The starting design is a helical minibinder of 66 residues that lays its second helix across the strands of a SpoIIAA-like protein from Thermomonas, while its third and fourth helices gather around the target's N-terminal segment. All structures and effects on binding described here are computed, and none has been measured.

Target sequence: MTLPRILEGEGFRIYLSQEAGYLRAQVGDGCDSQAVSVAYWTLLGNLCRETGTTRLLVVETLQDTVELTEIQPVIDAMVASGLQAVRIAFVELLDDLEGSEYGEILCRERGITIRTFNDEQAARHWLLYGQ

Starting binder sequence: QSLRERFKELANELIELLSKSKSKKDRDFVLFLKSILDDPDVIADMTDENAKDLIDTAEEMKEEAQ

The predicted pose of the binder on its target:
């Protein structure tokens, strides 16, 4: 697969580019839900495996968010698609910090290295140089 | 003119045209275009097939905006 490119999903698009040191995936053009999140994280996990990606920047621009009571299948999909092997910076522009912090804890308990940001430059810096 | 250079010109045109669009889809596309243009390695690694596909998408977005 060659980059940059646009992938079409059911109810979303993923805009992909290979940046210096990480894969950038902007997920937008739709409304988030449990089903949409399961789908795009599965696609991203498969993509990371296929390309040997170990650093992933996700910029989510979807409308709405996944309810906290519905988040476990999303995390299950992230594990099933191999994202435990990938350092993930997650940029959420809708400013749902409370839900994002809960999701980070659940992901970390499953061995997923993920942090949430509301600023892409901060996310990029942590992804490349943090810790 | 190479397809990569043609894409760069079209992308800059769309950024100007669509940056303040009421359509979230248009602004999301602009965000992606800016990320590509900000990284010279992304442009340098672009194949003719990538460039052609992105040009086609960008032209569709431009026509829909007018």
């Amino acid at each position: 697969m060659t980059l940059p490119r646009i992938l079409e999903g059911e109810g979303f698009r993923i805009y992909l580019s290979q940046e210096a040191g990480y894969l950038r995936a902007q997920v937008g053009d739709g409304c988030d839900s449990q089903a949409v999140s399961v789908a795009y994280w599965t696609l991203l996990g498969n993509l990371c495996r296929e390309t040997g990606t170990t650093r992933l920047l996700v910029v989510e621009t979807l409308q709405d968010t996944v309810e906290l009571t519905e988040i476990q299948p999303v995390i299950d999909a992230m594990v099933a698609s191999g994202l435990q092997a990938v350092r993930i910076a997650f940029v959420e522009l809708l400013d749902d910090l409370e839900g994002s912090e809960y999701g980070e804890i659940l992901c970390r308990e499953r061995g997923i290295t993920i942090r949430t940001f509301n600023d892409e430059q901060a996310a990029r810096h942590w992804l490349l140089y943090g810790q | 003119q190479s397809l990569r250079e043609r894409f760069k010109e079209l992308a800059n045109e769309l950024i100007e045209l669509l940056s303040k669009s009421k359509s979230k889809k248009d602004r999301d596309f602009v965000l992606f275009l800016k990320s590509i243009l900000d990284d010279p390695d992304v442009i340098a690694d672009m194949t003719d097939e990538n460039a052609k596909d992105l040009i086609d998408t960008a032209e569709e977005m431009k026509e829909e905006a007018q």

At the polar end of the interface, binder K24 and D28 hydrogen-bond to target T61. In the middle, binder F29 and F32 lie against target Y15, and binder L31 against target Q26. At the other end, binder I36, V42, M46 and L54 surround target P4. Each step alters the best design so far, called the template.

The first step, K24I/D28E/L54E, sharply decreases predicted affinity, and the variant cannot be placed reliably on the target. It removes the lysine that bonds to the backbone of target T61, lengthens the aspartate beside it, and puts a charge where leucine covers target P4 and I6. Any of these could be responsible.

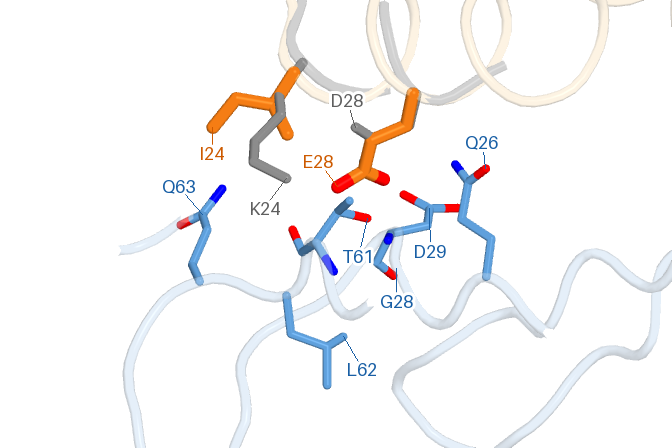
D28E and K24I overlaid on the template pose near target Q26, T61 and Q63, with old side chains gray, new ones orange and target residues blue. In every panel, a dashed line is a polar contact in that particular model; the text goes by what most predictions agree on, which may be fewer bonds.

K25E/L31M/S35K, all in helix 2, gives a much poorer predicted binder, with no dependable bound arrangement. Binder K25 lies against target D29 and near R13, so reversing its charge may trade one repulsion for another. Binder S35 hydrogen-bonds to target R24, an awkward neighbour for lysine. The effect of methionine beside target Q26 cannot be separated from these.

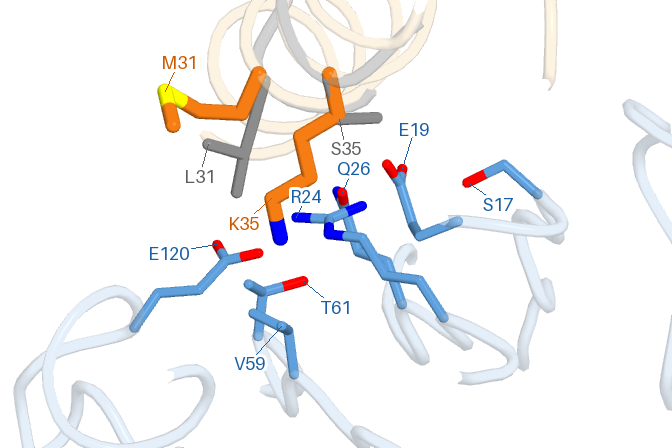
S35K and L31M overlaid on the template pose near target E19, R24 and Q26.

N50E, in helix 4, is predicted to diminish binding greatly. The asparagine hydrogen-bonds to target T2 and to the backbone of T2 and P4. Glutamate still touches T2 but bonds to the backbone of target L3 instead. A carboxylate cannot donate a hydrogen bond as an amide can, which may explain the lost link to P4.

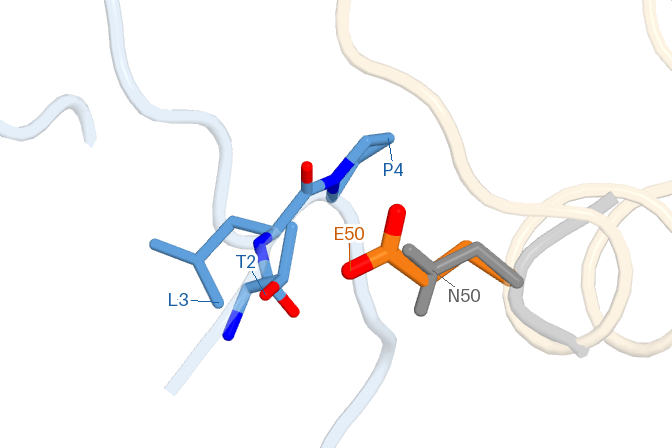
N50E beside target T2, L3 and P4.

With L31V, predicted affinity decreases steeply. Both side chains rest on target Q26, so the contacts do not explain the result. Valine's shorter reach and weaker preference for helices are possible causes.

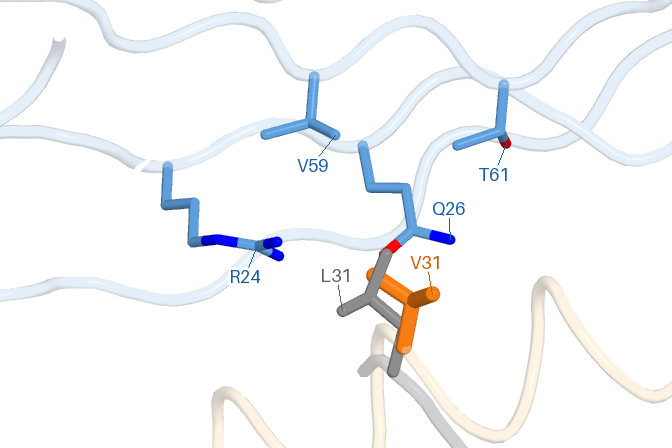
L31V with target R24, Q26, V59 and T61.

The next step, D28E/F32Y/S35K, is expected to hurt considerably. The tyrosine gains hydrogen bonds to the backbone of target R5 and L16, and the lysine forms a salt bridge with target E19 in place of serine's bond to R24. Glutamate, however, only grazes target Q26, and the bonds from binder D28 to target Q26 and T61 are gone. Attractive new contacts need not repay the loss of old ones, although no single change is isolated here.

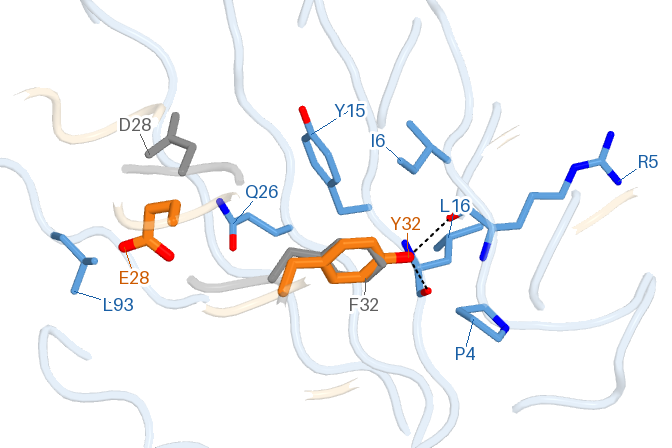
F32Y and D28E with target R5, Y15, L16 and Q26.

N50S is predicted to boost binding greatly, and it enters the template. Serine keeps the hydrogen bond to the backbone of target P4 and gives up the contacts with T2. Elsewhere, binder F29 now reaches target I6, and binder F32 reaches P4. A small hydrogen-bond donor may let the hydrophobic face settle closer, which would also fit the result with the larger glutamate.

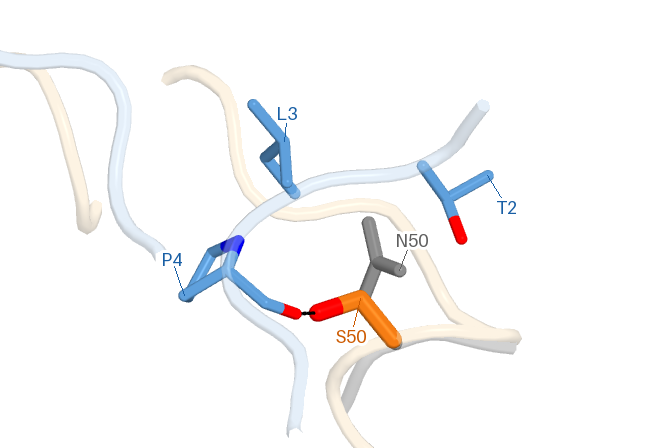
N50S beside target T2, L3 and P4.

On this template, D28L is predicted to be very harmful, and no convincing complex emerges. Binder D28 bonds to target T61 and the backbone of target D29, while its own backbone bonds to target Q26. Leucine has a similar branched shape but no side-chain oxygens, so it probably leaves polar partners unsatisfied.

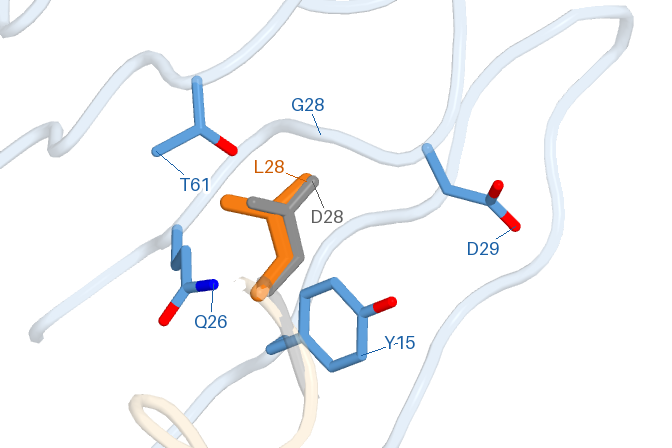
D28L overlaid on the template pose near target Q26, D29 and T61.

K24R/D28T/S50Q makes a far poorer predicted binder whose position on the target is uncertain. Each replaced residue hydrogen-bonds to the target backbone, at T61, D29 and P4 respectively. The replacements are all polar but differ in reach, suggesting that polarity is not enough without suitable geometry.

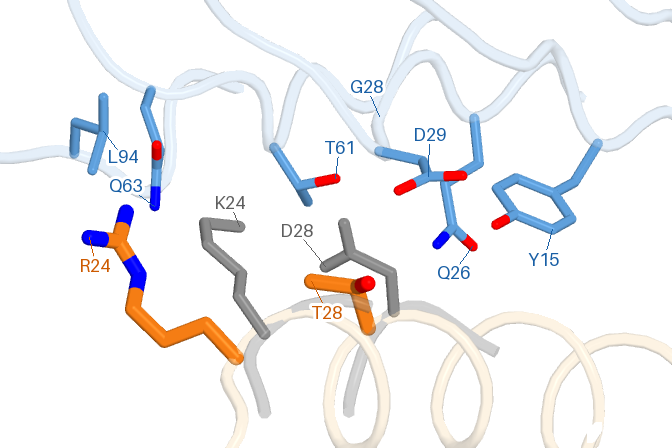
D28T and K24R overlaid on the template pose near target D29, T61 and Q63.

D28Q brings a large decrease in predicted affinity and leaves no trustworthy binding mode. Glutamine can form hydrogen bonds, but it is neutral and longer than aspartate. The site around target D29 and T61 may need the short reach, the charge or both.

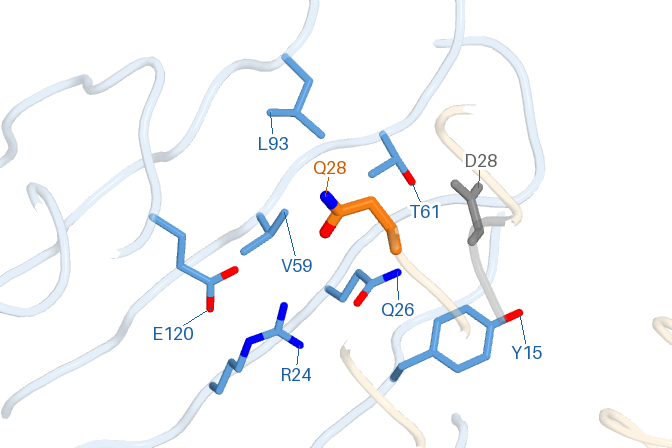
D28Q with target Y15, R24, Q26 and T61.

F29M/L31I/M61N is expected to hurt badly. The new methionine touches target Y15 as well as I6, isoleucine stays on target Q26, and the asparagine in helix 4 gains a hydrogen bond to target R13. Binder F32, meanwhile, loses target P4. That loss may matter, as may another beta-branched residue at position 31, but the contacts single out no cause.

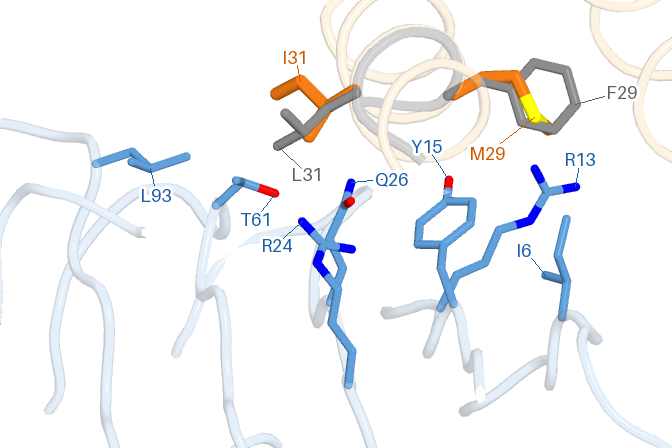
L31I and F29M with target I6, Y15 and Q26.

I36F, in helix 2, is predicted to diminish binding strongly. The ring contacts target P4 as isoleucine does, but binder F32 loses P4, binder F29 shifts from target I6 to Y15, and binder D28 loses its bond to the backbone of target D29. The added bulk seems to unsettle contacts along the helix.

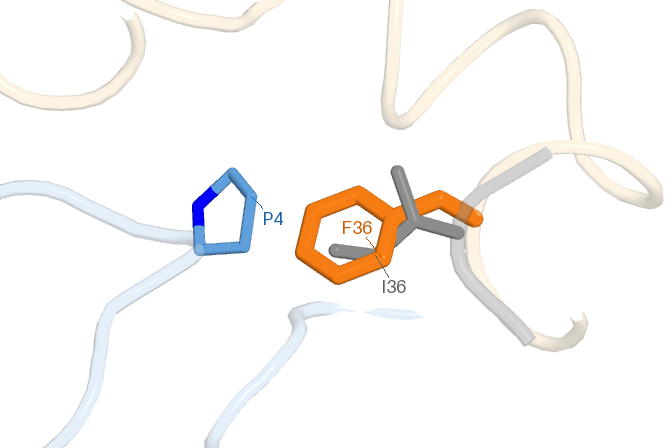
I36F beside target P4.

Predicted affinity decreases markedly with L31A/F32L/M46D, and the binder finds no well-defined seat. Alanine offers little to cover target Q26, and leucine replaces a ring that spans target P4, I6, Y15 and L16. In the loop before helix 4, aspartate puts a charge where methionine meets P4. Each change plausibly weakens nonpolar packing.

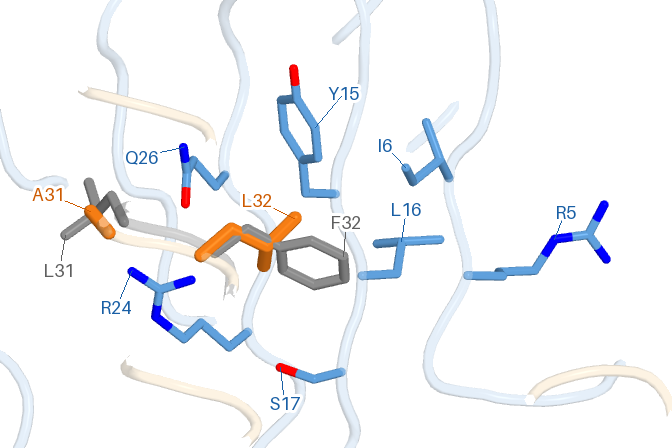
F32L and L31A overlaid on the template pose near target I6, Y15, L16 and Q26.

E49I/S50L/L54Y, all in helix 4, is predicted to be highly harmful, with no reliable placement of the binder. Binder E49 only brushes target T2, so the other changes are likelier causes. Leucine lacks the hydroxyl that serine offers the backbone of target P4, and tyrosine may crowd target P4 and I6.

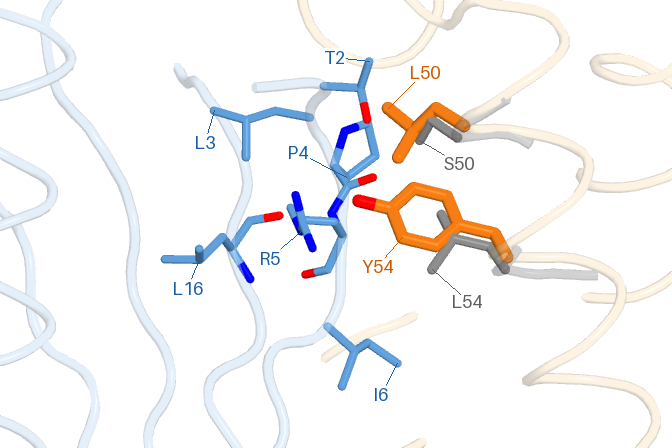
L54Y and S50L overlaid on the template pose near target T2, P4 and I6.

D28Y yields a much poorer predicted binder, again without a credible complex. The large ring probably cannot reproduce aspartate's close bonds to target D29 and T61. Like leucine and glutamine, it also removes the negative charge.

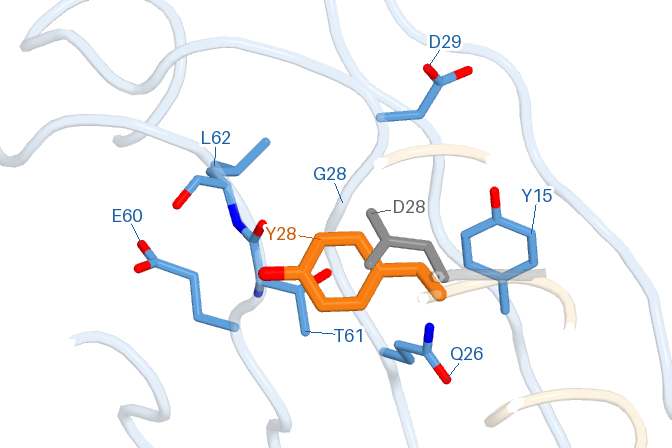
D28Y overlaid on the template pose near target Q26, D29 and T61.

V42Y, in helix 3, is expected to hurt substantially. Tyrosine keeps valine's contact with target P4, adds S17 and hydrogen-bonds to the backbone of target Q18. Binder E49 and S50 also gain hydrogen bonds, so the contacts offer little explanation. One possible clue is that binder F29 moves from target I6 to Y15, as it does with I36F.

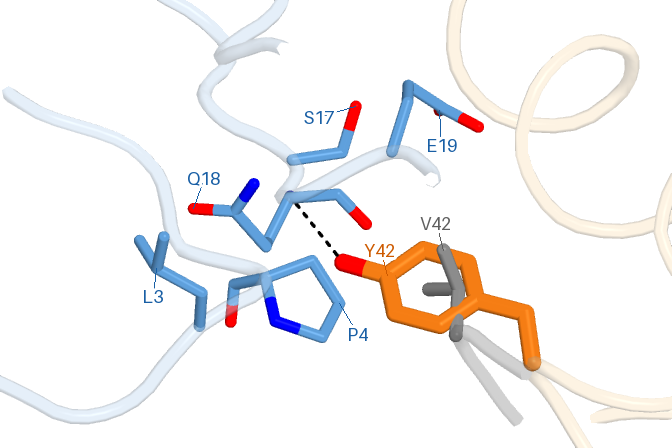
V42Y with target P4, S17 and Q18.

F32H/I36L/V42L greatly decreases predicted affinity and leaves the binding mode unresolved. All the original side chains touch target P4. Histidine makes the central ring smaller and more polar, while the leucines reshape its nonpolar surroundings, so the fit around the proline probably suffers.

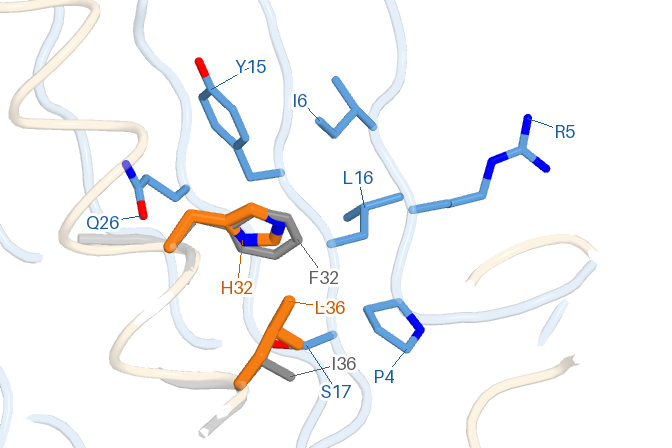
F32H and I36L overlaid on the template pose near target P4, I6 and Y15.

K24Q/K25S/L31M increases predicted affinity, and these changes join N50S in the template. Glutamine keeps the contacts with target Q63 and the T61 backbone, and adds contact with D29 and a bond to the G30 backbone. Serine hardly meets the target but removes a positive charge near target R13. Methionine extends beyond target Q26 to T61 and L93, perhaps helped by its long, unbranched chain. Binder T57 loses target I6. The gain belongs to the set as a whole, though it suggests that L31M alone does not explain the result of K25E/L31M/S35K.

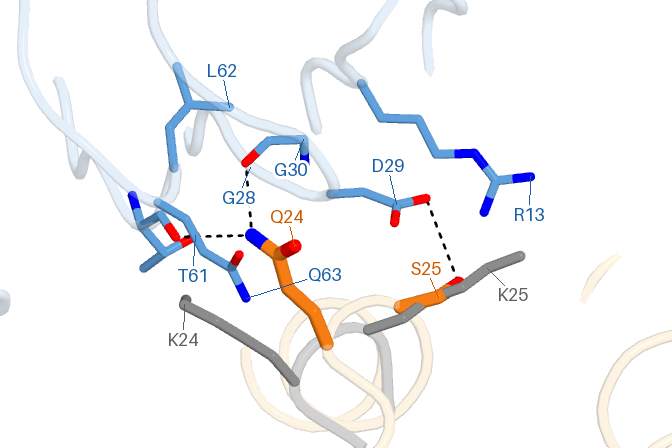
K24Q and K25S with target R13, D29, G30, T61 and Q63.

F32Y is predicted to be harmless but offers no clear gain, so the template keeps phenylalanine. Tyrosine retains target I6, Y15 and L16, loses P4, and bonds to the backbone of target R5 and L16. Those bonds may just offset the lost contact and the cost of burying a hydroxyl. In hindsight, the other changes are the likelier culprits in D28E/F32Y/S35K, although that step uses a different template.

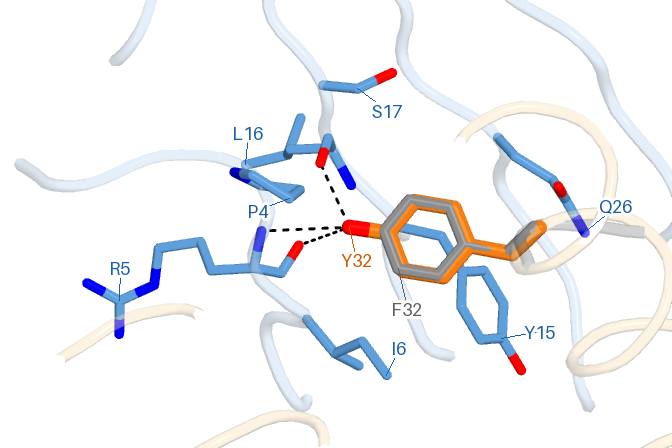
F32Y with target P4, R5, I6, Y15 and L16.

F32M/D39N/E49D is predicted to diminish binding severely, and no reliable complex results. Asparagine should relieve the repulsion between the binder's loop residue D39 and target E19, while aspartate shortens a side chain that rests on target T2. Loss of the ring at position 32 is a plausible cause, but it is not isolated.

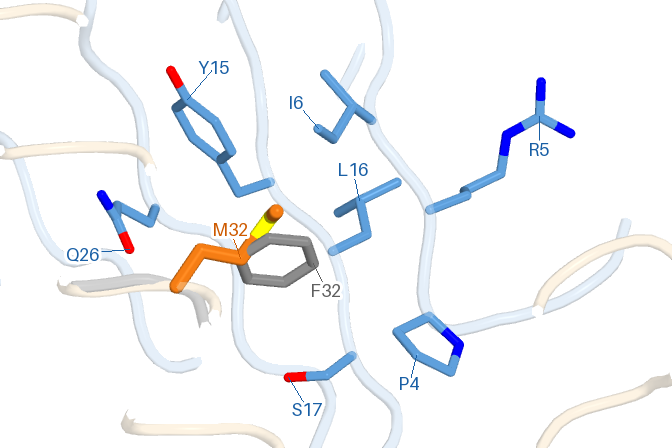
F32M overlaid on the template pose near target P4, I6, Y15 and L16.

The best design overall carries K24Q/K25S/L31M/N50S. It is a far better predicted binder than the starting design, and its interface is modelled with confidence.

Final binder sequence: QSLRERFKELANELIELLSKSKSQSDRDFVMFLKSILDDPDVIADMTDESAKDLIDTAEEMKEEAQ

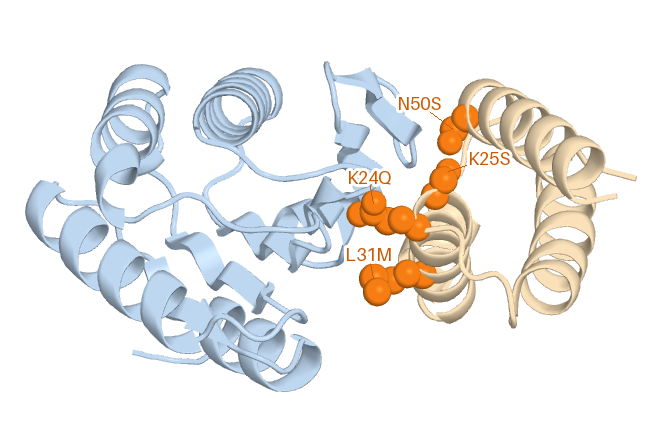
The whole final complex, with the target pale blue, the binder pale orange and the side chains that differ from the start as orange spheres.

For this target, the predictions favor a precise polar anchor beside a closely fitted hydrophobic patch. The anchor is binder D28, bonded to target Q26, D29 and T61, and every variant that replaces it is a much poorer predicted binder. The patch centres on phenylalanine or tyrosine at binder position 32, against target I6, Y15 and L16. Binder F29 and L54 cover target I6, while I36, V42, M46 and L54 enclose target P4. Binder position 50 does best with serine, a small donor to the P4 backbone. Glutamine at 24, serine at 25 and methionine at 31 are favored as a group.

The predictions disfavor aromatic bulk at binder positions 36 and 42, valine at 31 and glutamate at 50. Less certainly, since the evidence comes from combined changes, they also argue against acidic residues at 46 and 54, lysine at 35, and leucine, histidine or methionine at 32.